# Mutating a minibinder against a WYL domain-containing protein

Target, from a WYL domain-containing protein: MNGLIAAAIEQRRLLKLVYSAGSRIVEPHVYGRTSDSKELLRCYQLAGESASRHRAGWKLLRARDVAAIEVLDVRFEPRAGYKPGDPAIRQVFARV

Starting binder: MRRDYRLSERGSDAFAPYLREFEDEVEAARRASGGALSPDYYSRAFARFLERNEAELRRLIPR

All structures and outcomes here are computed predictions, and none has been confirmed by experiment.

## Mutant 1

Problem: Binder D4 forms a salt bridge with target R75, and binder Y42 rests against target K16 and E70. What do D4->M and Y42->R do to predicted binding?

Solution: They impair it severely, so the starting binder stays. No reliable pose emerges, though arginine may be repelled by target K16.

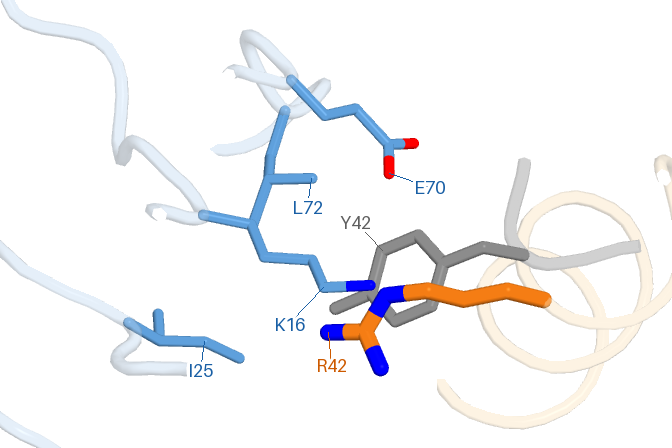
Y42->R near target K16 and E70, with the old side chain gray, the new one orange and target residues blue. Only one of the repeated predictions is pictured each time, with dashes for its possible hydrogen bonds; only those that persist from model to model count as bonds in the text.

## Mutant 2

Problem: Binder S12 hydrogen-bonds to target E27, and binder R20 to the backbone of target L46. Are S12->R and R20->D a help, a hindrance or neither for predicted binding?

Solution: A large hindrance. Salt bridges form with target E27 and R55, but binder R12 sits beside the positive target R79, and binder A16 loses target L46. Those costs may outweigh the gains.

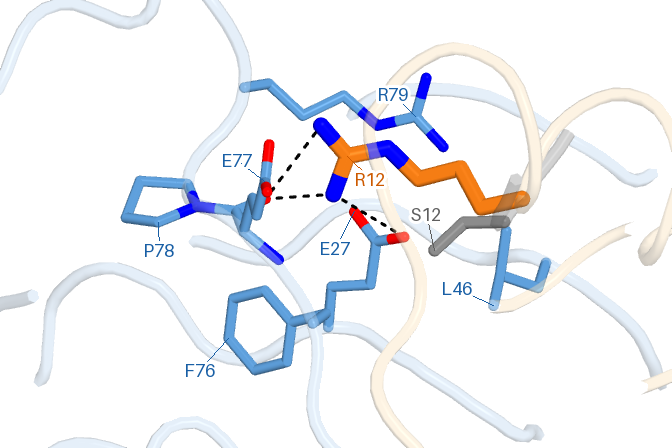
S12->R near target E27, L46 and R79.

## Mutant 3

Problem: Binder R6 lies against target R75, binder E23 bonds with target K16 and S23, and binder Y42 touches target K16 and E70. Does the mutant with R6->T, E23->L and Y42->S retain less predicted affinity than the running best?

Solution: No, it holds more and becomes the running best. Binder L23 nestles among target K16, S23, R24, I25, A47 and H54. Binder S42 hydrogen-bonds to target K16 and E70, and the backbone of binder S43 also reaches that glutamate. Wider packing, new hydrogen bonds and less repulsion at target R75 may all contribute.

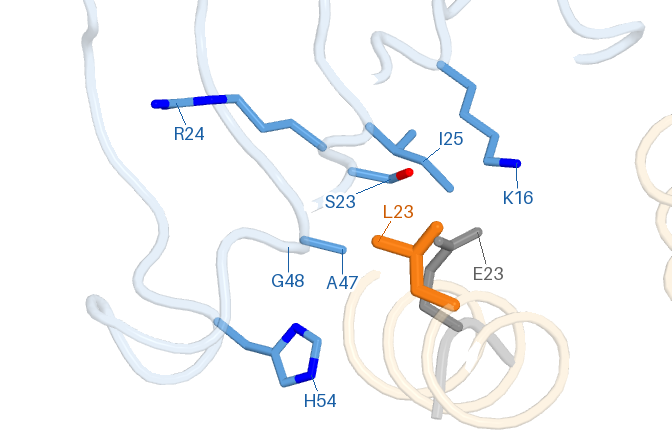
E23->L among target K16, S23, I25 and A47.

## Mutant 4

Problem: Binder L19 contacts target I25 and L46, while binder F46 contacts target L72 and V74. Is predicted binding up, down or flat after L19->M and F46->Y?

Solution: Sharply down. The replacements keep only target I25 and L72, suggesting a poorer hydrophobic fit.

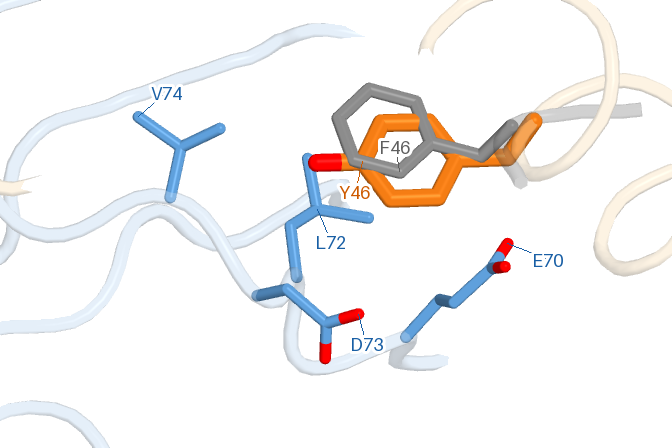
F46->Y beside target L72 and V74.

## Mutant 5

Problem: Binder F46 and L50 both touch target V74. What do F46->Y and L50->Y do to modelled binding?

Solution: They impair it. Binder Y50 hydrogen-bonds to the backbone of target D73, but both tyrosines miss target V74, and binder S42 and S43 lose hydrogen bonds. The larger rings may unsettle the second helix.

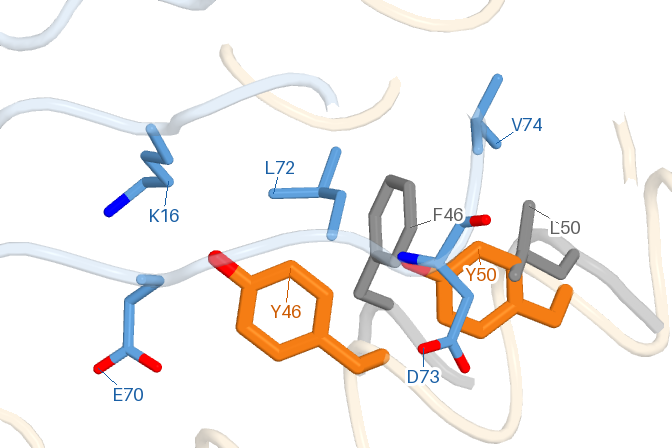
F46->Y and L50->Y near target L72, D73 and V74.

## Mutant 6

Problem: Binder L19 and F22 lean on target I25, and binder D24 hydrogen-bonds to target H54. Do L19->A, F22->L and D24->E help predicted binding, hinder it or do neither?

Solution: They hinder it greatly. The binder cannot be placed with confidence, perhaps because smaller side chains cover target I25 poorly.

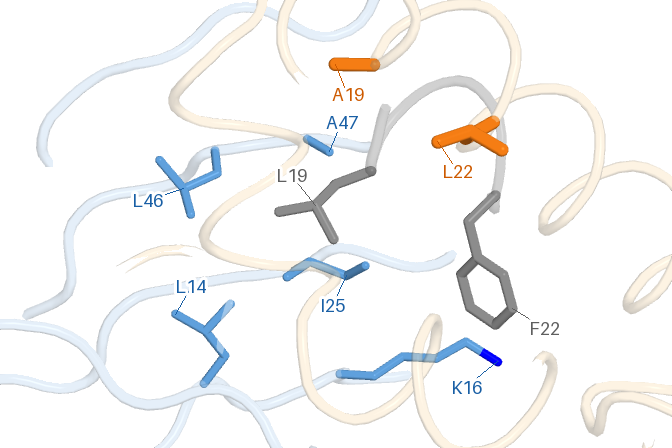
L19->A and F22->L laid onto the earlier pose, near target I25 and L46.

## Mutant 7

Problem: Binder L7 pairs backbone to backbone with target R75 and E77, while binder L19 and L23 share target I25. Do L7->P, L19->I and L23->I leave less predicted affinity?

Solution: Yes, far less, with no dependable pose. Proline lacks the amide hydrogen used in backbone pairing, and isoleucine's branching may suit the helix less well.

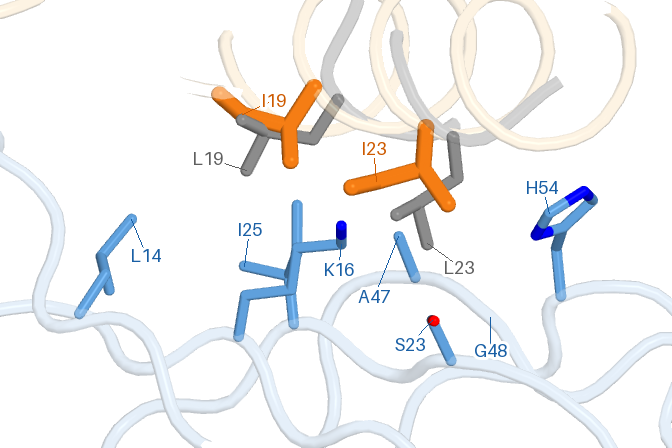
L23->I and L19->I laid onto the earlier pose, near target K16 and I25.

## Mutant 8

Problem: Binder L7 touches target V74, and the backbone of binder S43 bonds to target E70. Up, down or flat: where does computed binding go after L7->E and S43->F?

Solution: Far down. The pose is uncertain, so contacts cannot tell us whether charge or bulk is responsible.

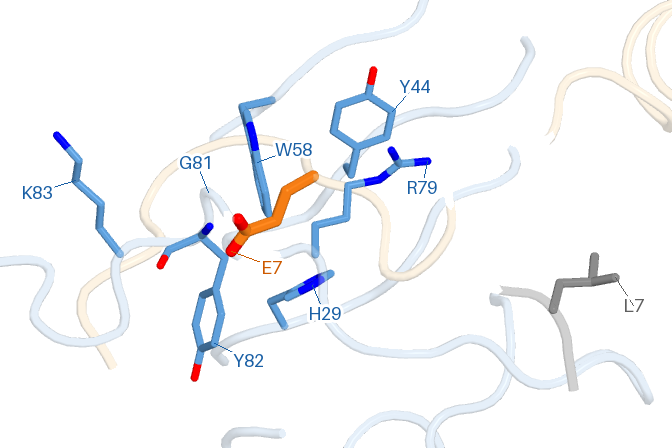
L7->E laid onto the earlier pose, with target Y44, W58 and R79.

## Mutant 9

Problem: Binder Y5 and L7 pair with the backbone of target R75, and binder S43 bonds to target E70. How do Y5->N, L7->V and S43->T affect predicted binding?

Solution: They weaken it greatly. No trustworthy pose remains to show why.

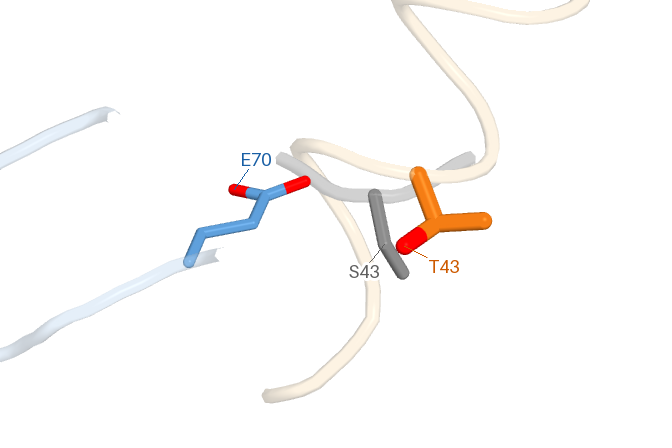
S43->T beside target E70.

## Mutant 10

Problem: Binder L7 and F46 touch target V74, and binder R20 bonds to the backbone of target L46. What is your verdict on L7->M, R20->F and F46->M: help, hindrance or neither?

Solution: A major hindrance to predicted binding. Binder M7 keeps leucine's contacts, but binder F20 meets target A47 and G48 without the hydrogen bond, and binder M46 misses target V74. Either loss could matter.

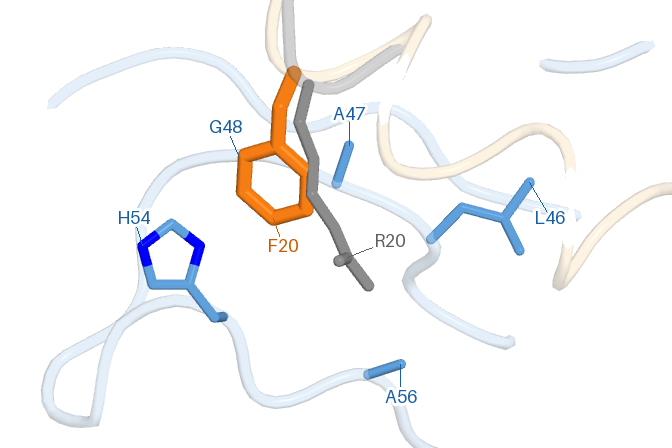
R20->F near target L46, A47 and G48.

## Mutant 11

Problem: Binder E9, L19 and F46 contact target R79, L46 and V74, respectively. Is expected affinity lower after E9->K, L19->A and F46->Y?

Solution: Yes, much lower. Lysine replaces a salt bridge to target R79 with a like charge, while the other replacements lose target L46 and V74. Charge and packing probably both suffer.

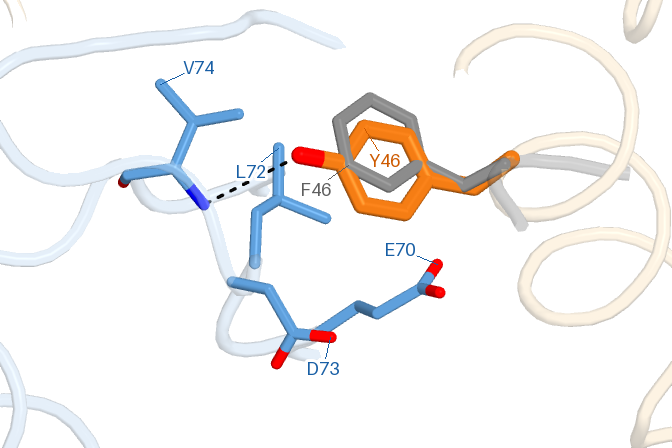
F46->Y near target E70, L72 and V74.

## Mutant 12

Problem: Binder Y5 pairs with the backbone of target R75, and binder E9 and D13 form salt bridges with target R79. Does modelled binding rise, fall or stay flat after Y5->H, E9->G and D13->E?

Solution: It falls. Binder H5 and E13 preserve the earlier bonds, and the latter adds one to target Y44. However, glycine hardly reaches target R79 and may loosen the helix.

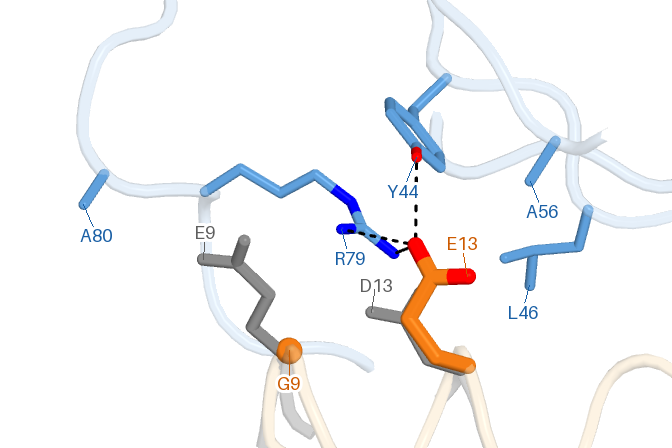
D13->E and E9->G near target Y44 and R79.

## Mutant 13

Problem: Binder L7 and F46 touch target V74, and binder L23 covers the patch around target I25. What do L7->I, L23->E and F46->Y do to predicted binding?

Solution: They impair it severely. Binder I7 keeps its contacts, and binder E23 regains the salt bridge to target K16 but covers less of the patch. Tyrosine again misses target V74, so lost packing is a plausible cause.

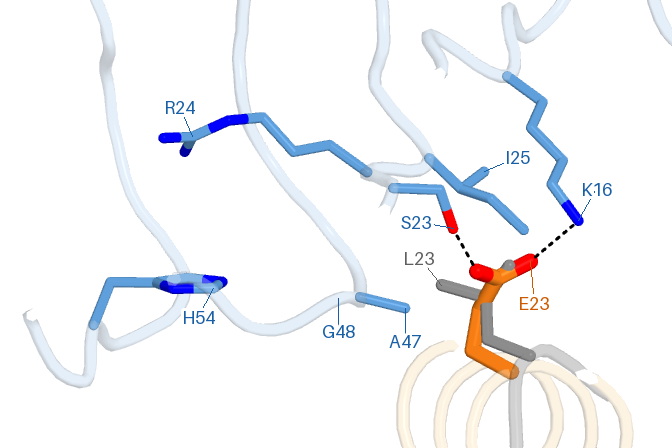
L23->E among target K16, S23 and I25.

## Mutant 14

Problem: Binder E9 forms a salt bridge with target R79, while binder S12 bonds to target E27 and touches target L46. Are E9->P and S12->M a help, a hindrance or neither?

Solution: A help to predicted binding, and both mutations join the running best. Binder P9 rests on target R79, and binder M12 reaches target L14, L46 and F76. Hydrophobic packing and a stiffer helix start may more than repay the lost polar bonds.

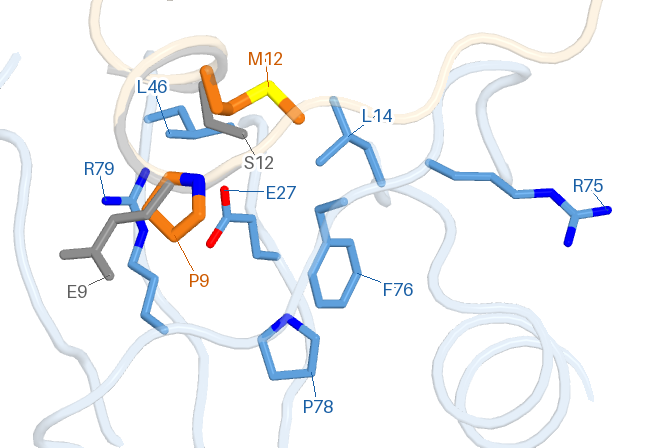
S12->M and E9->P near target L14, L46, F76 and R79.

## Mutant 15

Problem: Through their backbones, binder L7 now holds target R75 and E77, and binder S43 holds target E70. Does the mutant with L7->H and S43->N retain less predicted affinity?

Solution: Yes, far less. Those bonds survive and asparagine adds contact with target E70, so the contacts leave the drop unexplained.

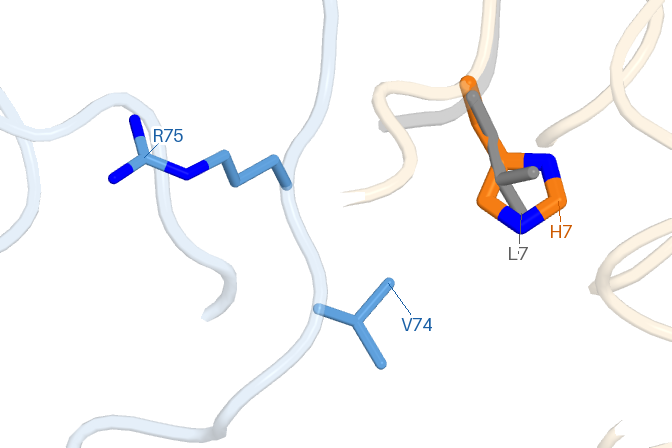
L7->H beside target V74 and R75.

## Mutant 16

Problem: Binder D4 forms a salt bridge with target R75, whose backbone pairs with binder L7. Is computed binding up, down or flat after D4->M and L7->A?

Solution: About flat, so the running best stays. Binder A7 keeps the pairing, while binder M4 lies against target R13, D73, V74 and R75, possibly offsetting the lost salt bridge.

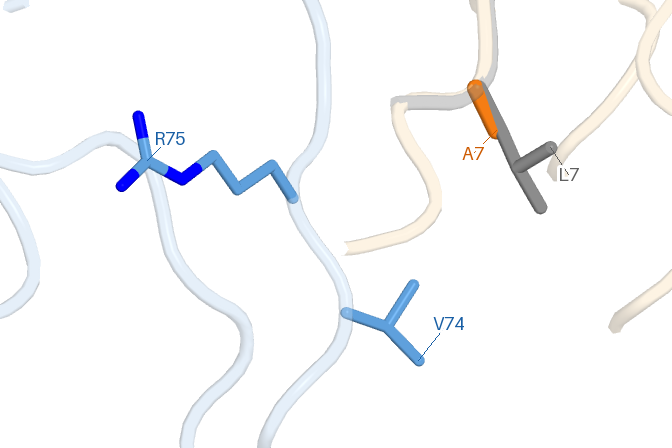
L7->A beside target V74 and R75.

## Mutant 17

Problem: Binder P9 rests on target R79, while binder L60 has no steady target contact. What do P9->G and L60->F do to modelled binding?

Solution: They impair it greatly. Glycine only grazes target R79, phenylalanine finds no lasting partner, and binder R20 and L50 lose target A47 and D73, respectively. Losing proline's packing and rigidity may be responsible.

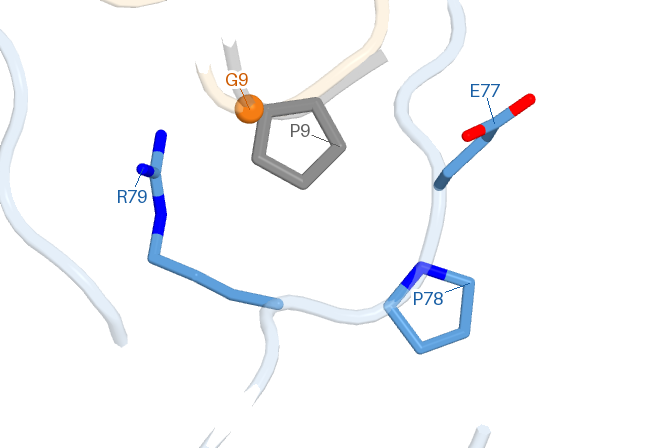
P9->G near target E77, P78 and R79.

## Mutant 18

Problem: Binder R20 now touches target A47 and H54, while binder M1 and I61 lack steady target contacts. Do M1->Q, R20->N and I61->A help, hinder or do neither?

Solution: They help predicted binding and are all kept. Binder N20 retains target A47 and hydrogen-bonds to the backbone of target G48. That bond may explain the gain, though the other mutations could act indirectly.

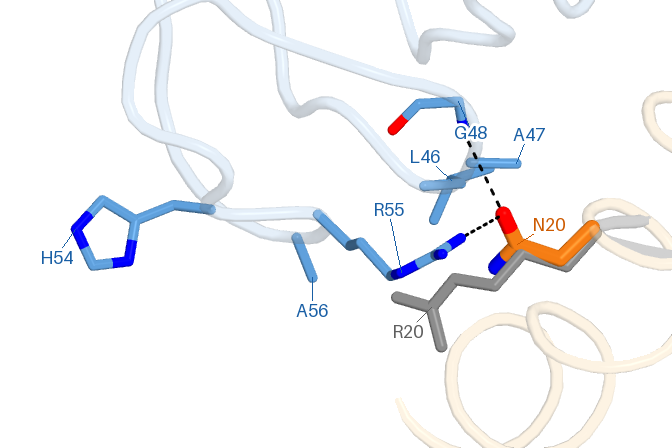
R20->N near target A47, G48 and H54.

## What this target wants

Mutant 18 is the overall best, with far better predicted binding than the start. It combines M1->Q, R6->T, E9->P, S12->M, R20->N, E23->L, Y42->S and I61->A.

Final binder: QRRDYTLSPRGMDAFAPYLNEFLDEVEAARRASGGALSPDYSSRAFARFLERNEAELRRLAPR

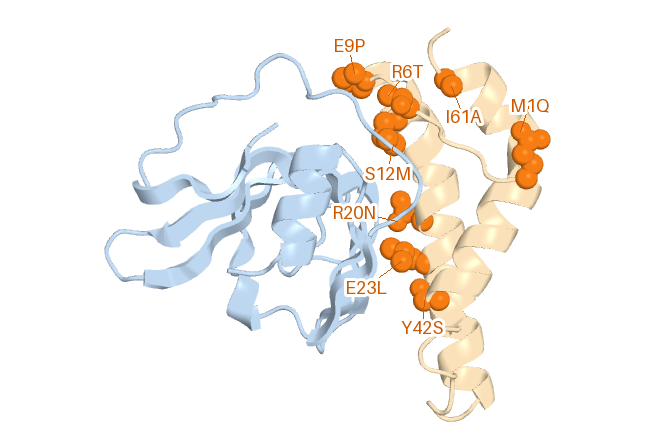
The final complex, with the target pale blue, the binder pale orange and mutated side chains as orange spheres.

The predictions favor hydrophobic side chains on both helices: binder M12, A16, L19 and L23 over target L14, I25, L46, A47 and F76, and binder F46 over target L72 and V74. Binder positions 5 and 7 pair with the backbone of a target strand at R75 and E77, a role that alanine can also fill at position 7.

Around these contacts, they favor small polar residues: binder N20 at target G48, and binder S42 and S43 at target E70. Binder D4 and D13 complement target R75 and R79, and binder P9 rests against the latter.

They disfavor positive charges beside target arginines, glycine at binder position 9, larger residues at binder position 43, and the tested replacements of binder L19 and F46. Because mutations always come in groups here, each single-position preference remains an inference.